Side-chain changes in a minibinder designed against FabZ

The starting design is a 64-residue minibinder for which modelling finds no reliable placement on its target, the 3-hydroxyacyl-[acyl-carrier-protein] dehydratase FabZ from a bacterium of the candidate phyla. All structures and binding outcomes described here are computed, not measured.

Target sequence: MDIDEIKKILPHRSPFLFVDEVLEVSEKRIVAKKNVRSDEYFFAGHFPGEPIMPGVLMVEAIAQAGGVLLLRNRKDAIPLFMAIDKARFRKIVKPGDELILEVELLQDRGRIVKIAGTAKVGGEIACEATILAGIRE

Starting binder sequence: QRRRELRALRAAIEAPIERLEQMIRAFRRQSGQDDPDDEYALREAEQFLRFFQRRLDEVEAELQ

The two are predicted to dock like this:
Amino acid sequence: MDIDEIKKILPHRSPFLFVDEVLEVSEKRIVAKKNVRSDEYFFAGHFPGEPIMPGVLMVEAIAQAGGVLLLRNRKDAIPLFMAIDKARFRKIVKPGDELILEVELLQDRGRIVKIAGTAKVGGEIACEATILAGIRE
Amino acid sequence: QRRRELRALRAAIEAPIERLEQMIRAFRRQSGQDDPDDEYALREAEQFLRFFQRRLDEVEAELQ
Repeated sequence: MDIDEIKKILPHRSPFLFVDEVLEVSEKRIVAKKNVRSDEYFFAGHFPGEPIMPGVLMVEAIAQAGGVLLLRNRKDAIPLFMAIDKARFRKIVKPGDELILEVELLQDRGRIVKIAGTAKVGGEIACEATILAGIRE
Repeated sequence: QRRRELRALRAAIEAPIERLEQMIRAFRRQSGQDDPDDEYALREAEQFLRFFQRRLDEVEAELQ
């Protein structure tokens, strides 16, 4: 699934779209990726001489990958953050990195879903979080 | 026209603002624990919220 197909599922657009490609998707799991470019807006001032992807944006990337998983078969639904549980940041992500987003659906109660996700670089976890999302139609 | 472009840019900036506000509220629901990673992420989100708010102010000023 390429960026044009992702844009049909997610409402997010530049500069706040953080999923470039879907590599795998099943009923309860998705693997997607973001190429972390040197010209990303969030490197401006973060940090001078040491560009580092902000951790909060890795959580957002995980959530957007989860959005593709949840919404690809739904019409006009919008996932909303209700809670973010135990966000952990384990590895610095830099320009040129390929960020692999892996998300699993843990619970689906129709209007409320729970997902667990990781963002990895080179097979190592850079960010992990559990997200409780409301689905609004 | 220039005004149409500014209105489109305004809409493009308003979406991240709303998303960042949601994330800030979601992190604050966990705030009773004072986890350093959660506090760092909250401060980052607040910094980016202010960045987008300044961009929005600039666009709205040009629309007047």

Each round mutates the best design so far, called the incumbent. The first tests P16A, which in silico looks like a large upgrade. The binder now settles into a defined position, with A16 of its first helix against target F16. Proline lacks a backbone amide hydrogen and distorts helices, so the gain may owe as much to a more regular helix as to the new contact. The mutation is kept.

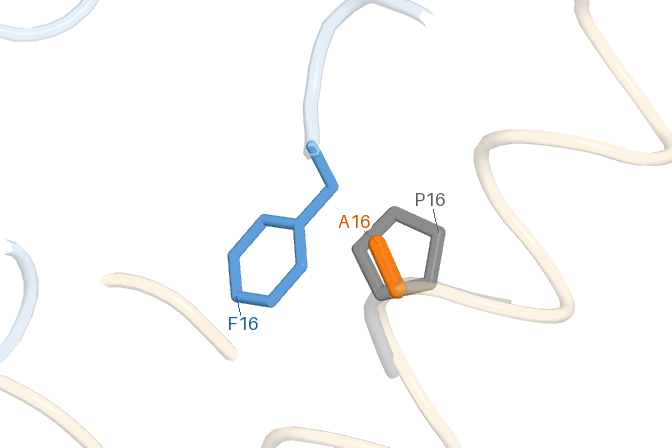
P16A beside target F16, with the old side chain in gray, the new one in orange and the target in blue. Here and below, any dashes link polar atoms that lie close in one sampled model; the description keeps to bonds found in a majority of the models.

The R19E variant is predicted to roughly match the strength of the incumbent, which stays. In the first helix, R19 lies against target H12, F16 and F81, forms a salt bridge with E60 and hydrogen-bonds to the P79 backbone. Glutamate retains much of the packing and hydrogen-bonds to target H12, while binder M23 gains contact with target I84. These additions may offset the cost of placing a like charge near E60.

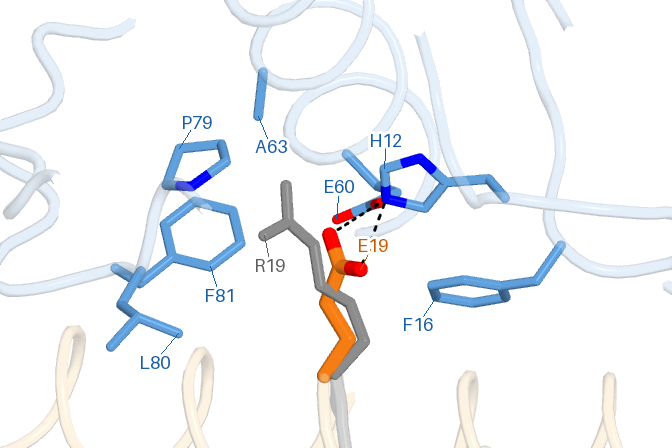
R19E among target H12, F16, E60, P79 and F81.

I13Y, also in the first helix, has an essentially neutral influence on predicted binding. Isoleucine makes no lasting contact with the target, whereas tyrosine reaches target P15. That extra touch appears to be worth little, and I13 remains.

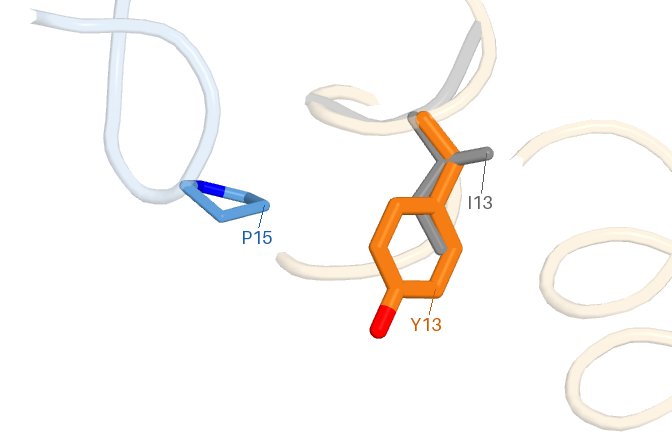
I13Y beside target P15.

With E44M, the binder is expected to bind far less tightly. E44, in the second helix, hydrogen-bonds to target H46 and to the backbone of G55 and V56, at the start of a target helix where exposed amides suit a carboxylate. Methionine rests against target H46 and P54 but makes none of these bonds, which probably explains the loss. The glutamate stays.

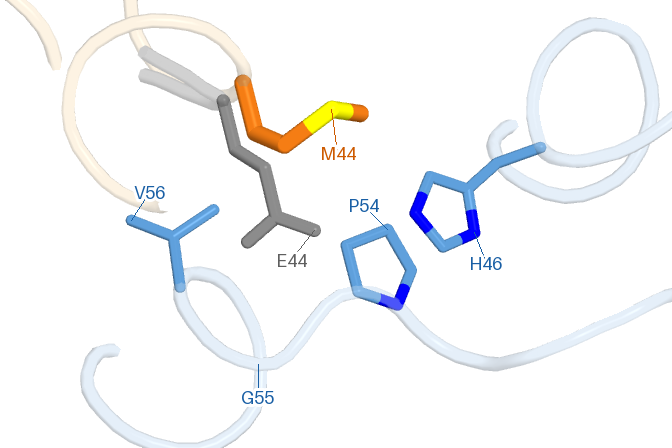
E44M with target H46, P54, G55 and V56.

Checked computationally, A26V looks like an upgrade. Alanine in the first helix already touches A83 and I84 on a target strand, and valine extends this to F81, plausibly filling the nonpolar surface better. Elsewhere, binder A12 meets target R13 and binder M23 leaves target E60. This variant becomes the incumbent.

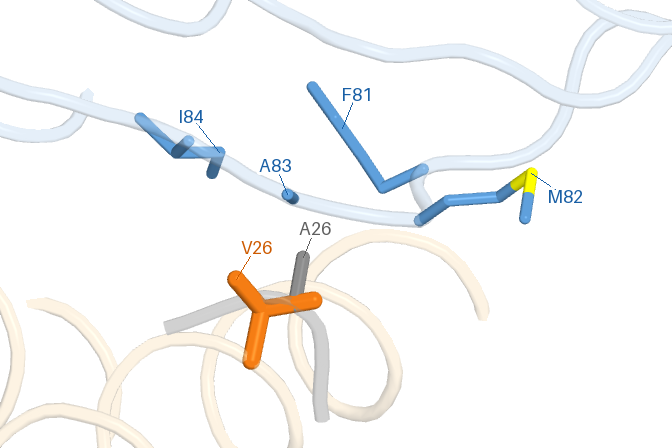
A26V against target F81, M82, A83 and I84.

The modelled interaction of the V26F variant is much weaker than the incumbent's. Phenylalanine holds none of valine's contacts with the strand, and binder R19, L20 and Y40 lose their packing on target H12, F16 and F89, respectively. Such scattered losses suggest that the ring is too large and displaces the binder. V26 is retained.

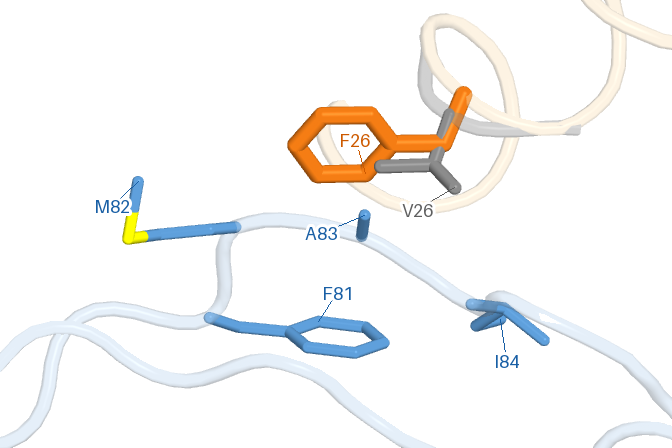
V26F with target F81, M82, A83 and I84.

F52V, in the second helix, strongly disfavors binding in the prediction. The phenylalanine spans target P15, F16 and Y41, whereas valine only grazes Y41. Binder L9 and A45 pick up contacts with target P15 and V56, but these apparently cannot replace the reach of the ring, and the mutation is dropped.

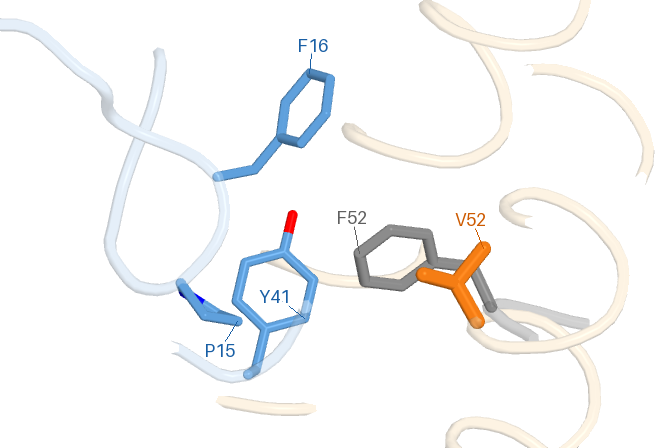
F52V near target P15, F16 and Y41.

With R19F, binding is expected to be much looser. Arginine supplies packing on target H12, F16 and F81 and the salt bridge to E60, while the variant cannot be placed reliably at all. Since glutamate is tolerated here, a rigid, bulky ring is a likelier cause than loss of the positive charge alone. R19 stays.

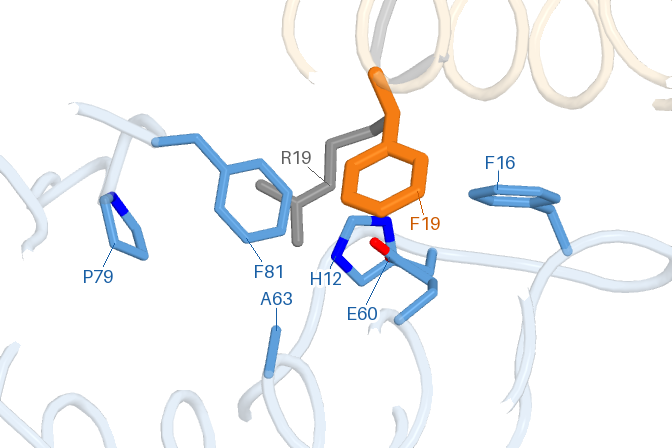
R19F laid onto the earlier design's pose, among target H12, F16, E60 and F81.

In silico, Y40R looks like an improvement, and it is carried forward. Both side chains lean from the second helix onto target F89, and the only other change is the loss of the hydrogen bond from binder E44 to target H46. Arginine can pair favorably with an aromatic ring, but the contacts themselves do not explain the gain.

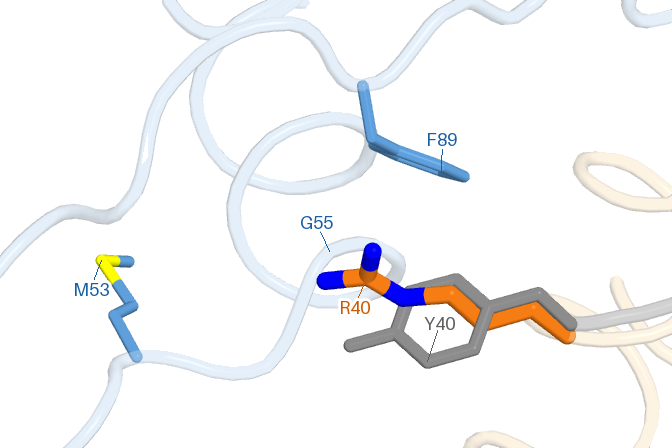
Y40R with target M53, G55 and F89.

The A41F variant loses predicted strength against the incumbent and is set aside. Binder A41, in the second helix, sits against target V56 and F89, and phenylalanine additionally reaches V59 and I84. However, binder V26 loses target I84, and the salt bridge between binder D37 and target R88 breaks. The ring seems to win its contacts at its neighbors' expense.

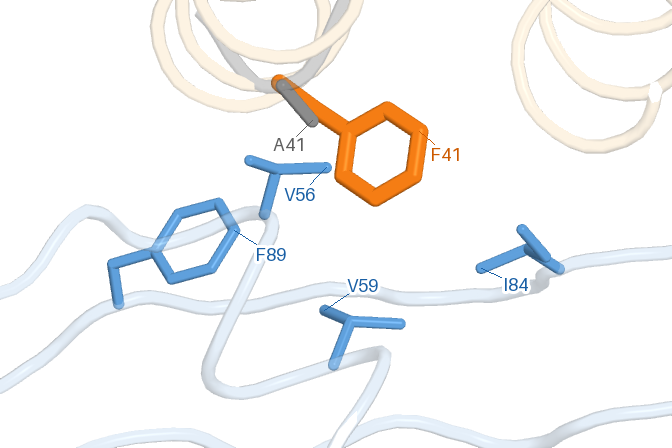
A41F among target V56, V59, I84 and F89.

R19H, on the binding face of the first helix, is computed to disfavor binding strongly. Arginine's packing and its polar links to target E60 and P79 give way to a complex with no dependable arrangement. Histidine thus behaves like phenylalanine, suggesting that this site prefers a flexible, charged chain to a ring, even a polar one. The incumbent stands.

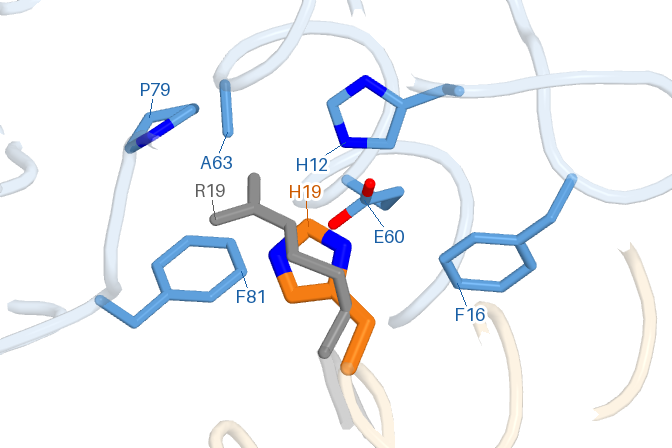
R19H with target H12, F16, E60, P79 and F81.

With Q22Y, the binder is expected to bind less tightly. Either residue packs from the first helix against target L80 and F81, but only glutamine hydrogen-bonds to the F81 backbone. Losing that bond to the strand probably outweighs a new contact between binder F27 and target A87. Q22 is kept.

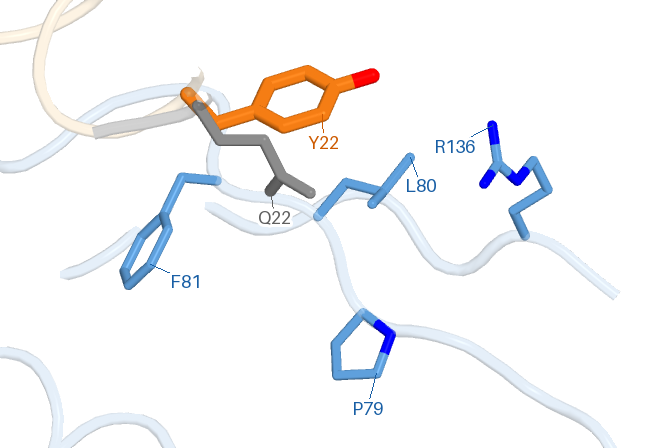
Q22Y beside target P79, L80, F81 and R136.

Assessed in silico, F48R looks like a severe downgrade and is discarded. F48, in the second helix, lies among target Y41, F42, P54 and L57, and with arginine there the binder has no well-defined position. A likely reason is the cost of bringing a charge into this largely nonpolar patch.

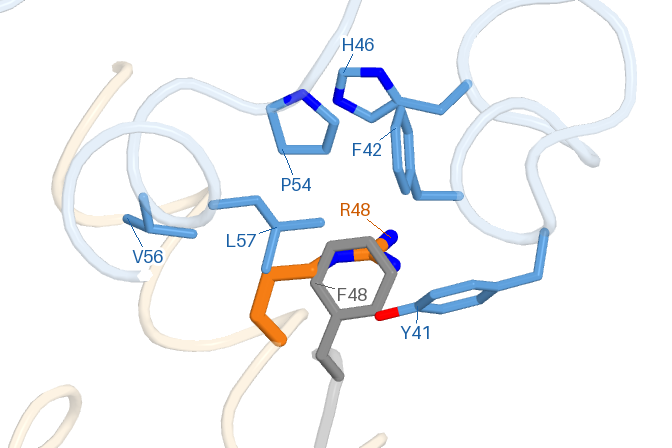
F48R among target Y41, F42, P54 and L57.

The predicted interaction of the F51S variant falls far short of the incumbent's. F51, in the second helix, rests on target Y41, which serine scarcely reaches. Binder F48 also loses Y41, although binder M23 gains target V59. The ring at position 51 may therefore help seat this part of the helix against the tyrosine, and it stays.

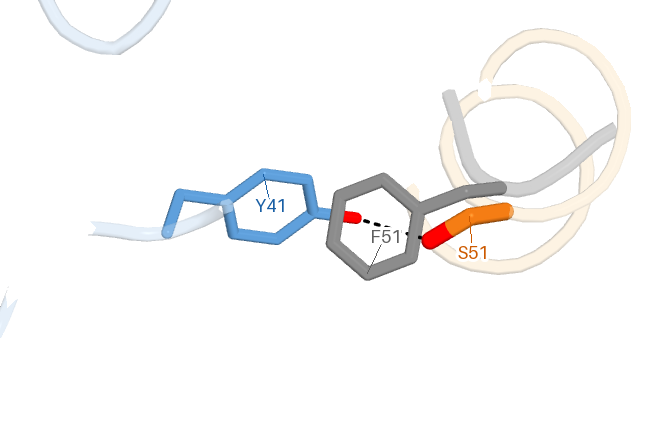
F51S beside target Y41.

F48Q, within the same binding region, is predicted to favor binding and is adopted. Glutamine gives up phenylalanine's packing on target F42 and P54, keeps Y41 and L57, and adds a hydrogen bond to Y41. Binder M23 also gains target V59. A neutral amide may suit the site because it can partner the tyrosine without burying a charge.

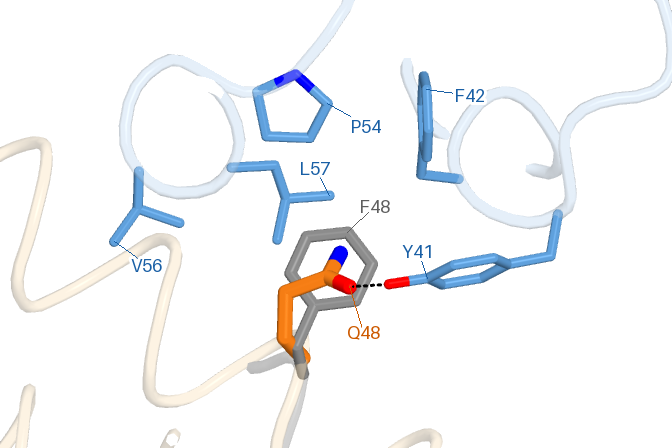
F48Q with target Y41, F42, P54 and L57.

With Q48D, the binder is expected to bind far less tightly, so Q48 remains. Aspartate keeps neither the hydrogen bond to target Y41 nor the packing on Y41 and L57. Binder R19, M23 and D37 also lose packing on target H12, V59 and R88, respectively. The side chain is probably too short, and its charge may be as unwelcome as arginine's.

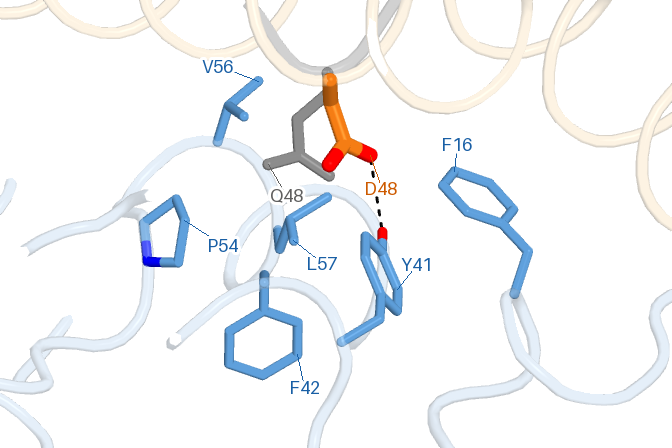
Q48D with target Y41, F42, P54 and L57.

The best design overall is P16A+A26V+Y40R+F48Q. It has a confidently modelled interface and is predicted to bind far better than the starting design.

Final binder sequence: QRRRELRALRAAIEAAIERLEQMIRVFRRQSGQDDPDDERALREAEQQLRFFQRRLDEVEAELQ

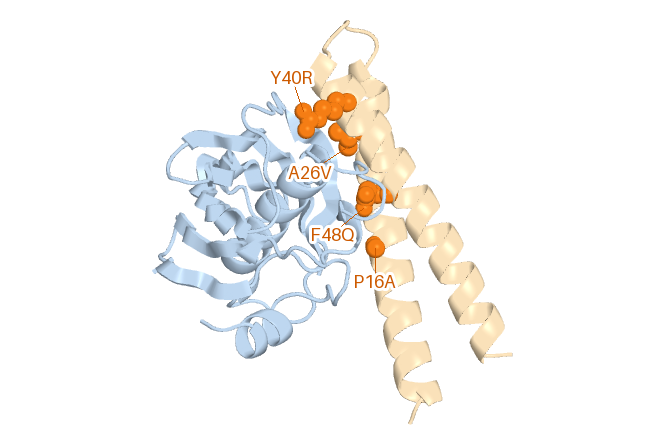
The final complex, with the target in pale blue, the binder in pale orange and the side chains that differ from the start as orange spheres.

The predictions favor a binder that presents two regular helices to FabZ. On the first, they favor alanine over proline at position 16, against target F16, and a flexible, charged residue at 19, where arginine and glutamate fare similarly. Along the target strand from L80 to I84, they favor a glutamine at 22 that bonds to the backbone and a modest hydrophobe, valine, at 26.

On the second helix, they favor arginine over tyrosine at 40 and a small residue at 41, both against target F89, and a glutamate at 44 that engages the backbone of target G55 and V56. Target Y41 is best met by a neutral, hydrogen-bonding glutamine at 48 and phenylalanines at 51 and 52. The binder changes to avoid, by these predictions, are rings at 19, 22, 26 or 41, a nonpolar replacement at 44, a charge of either sign at 48, and small side chains at 51 or 52.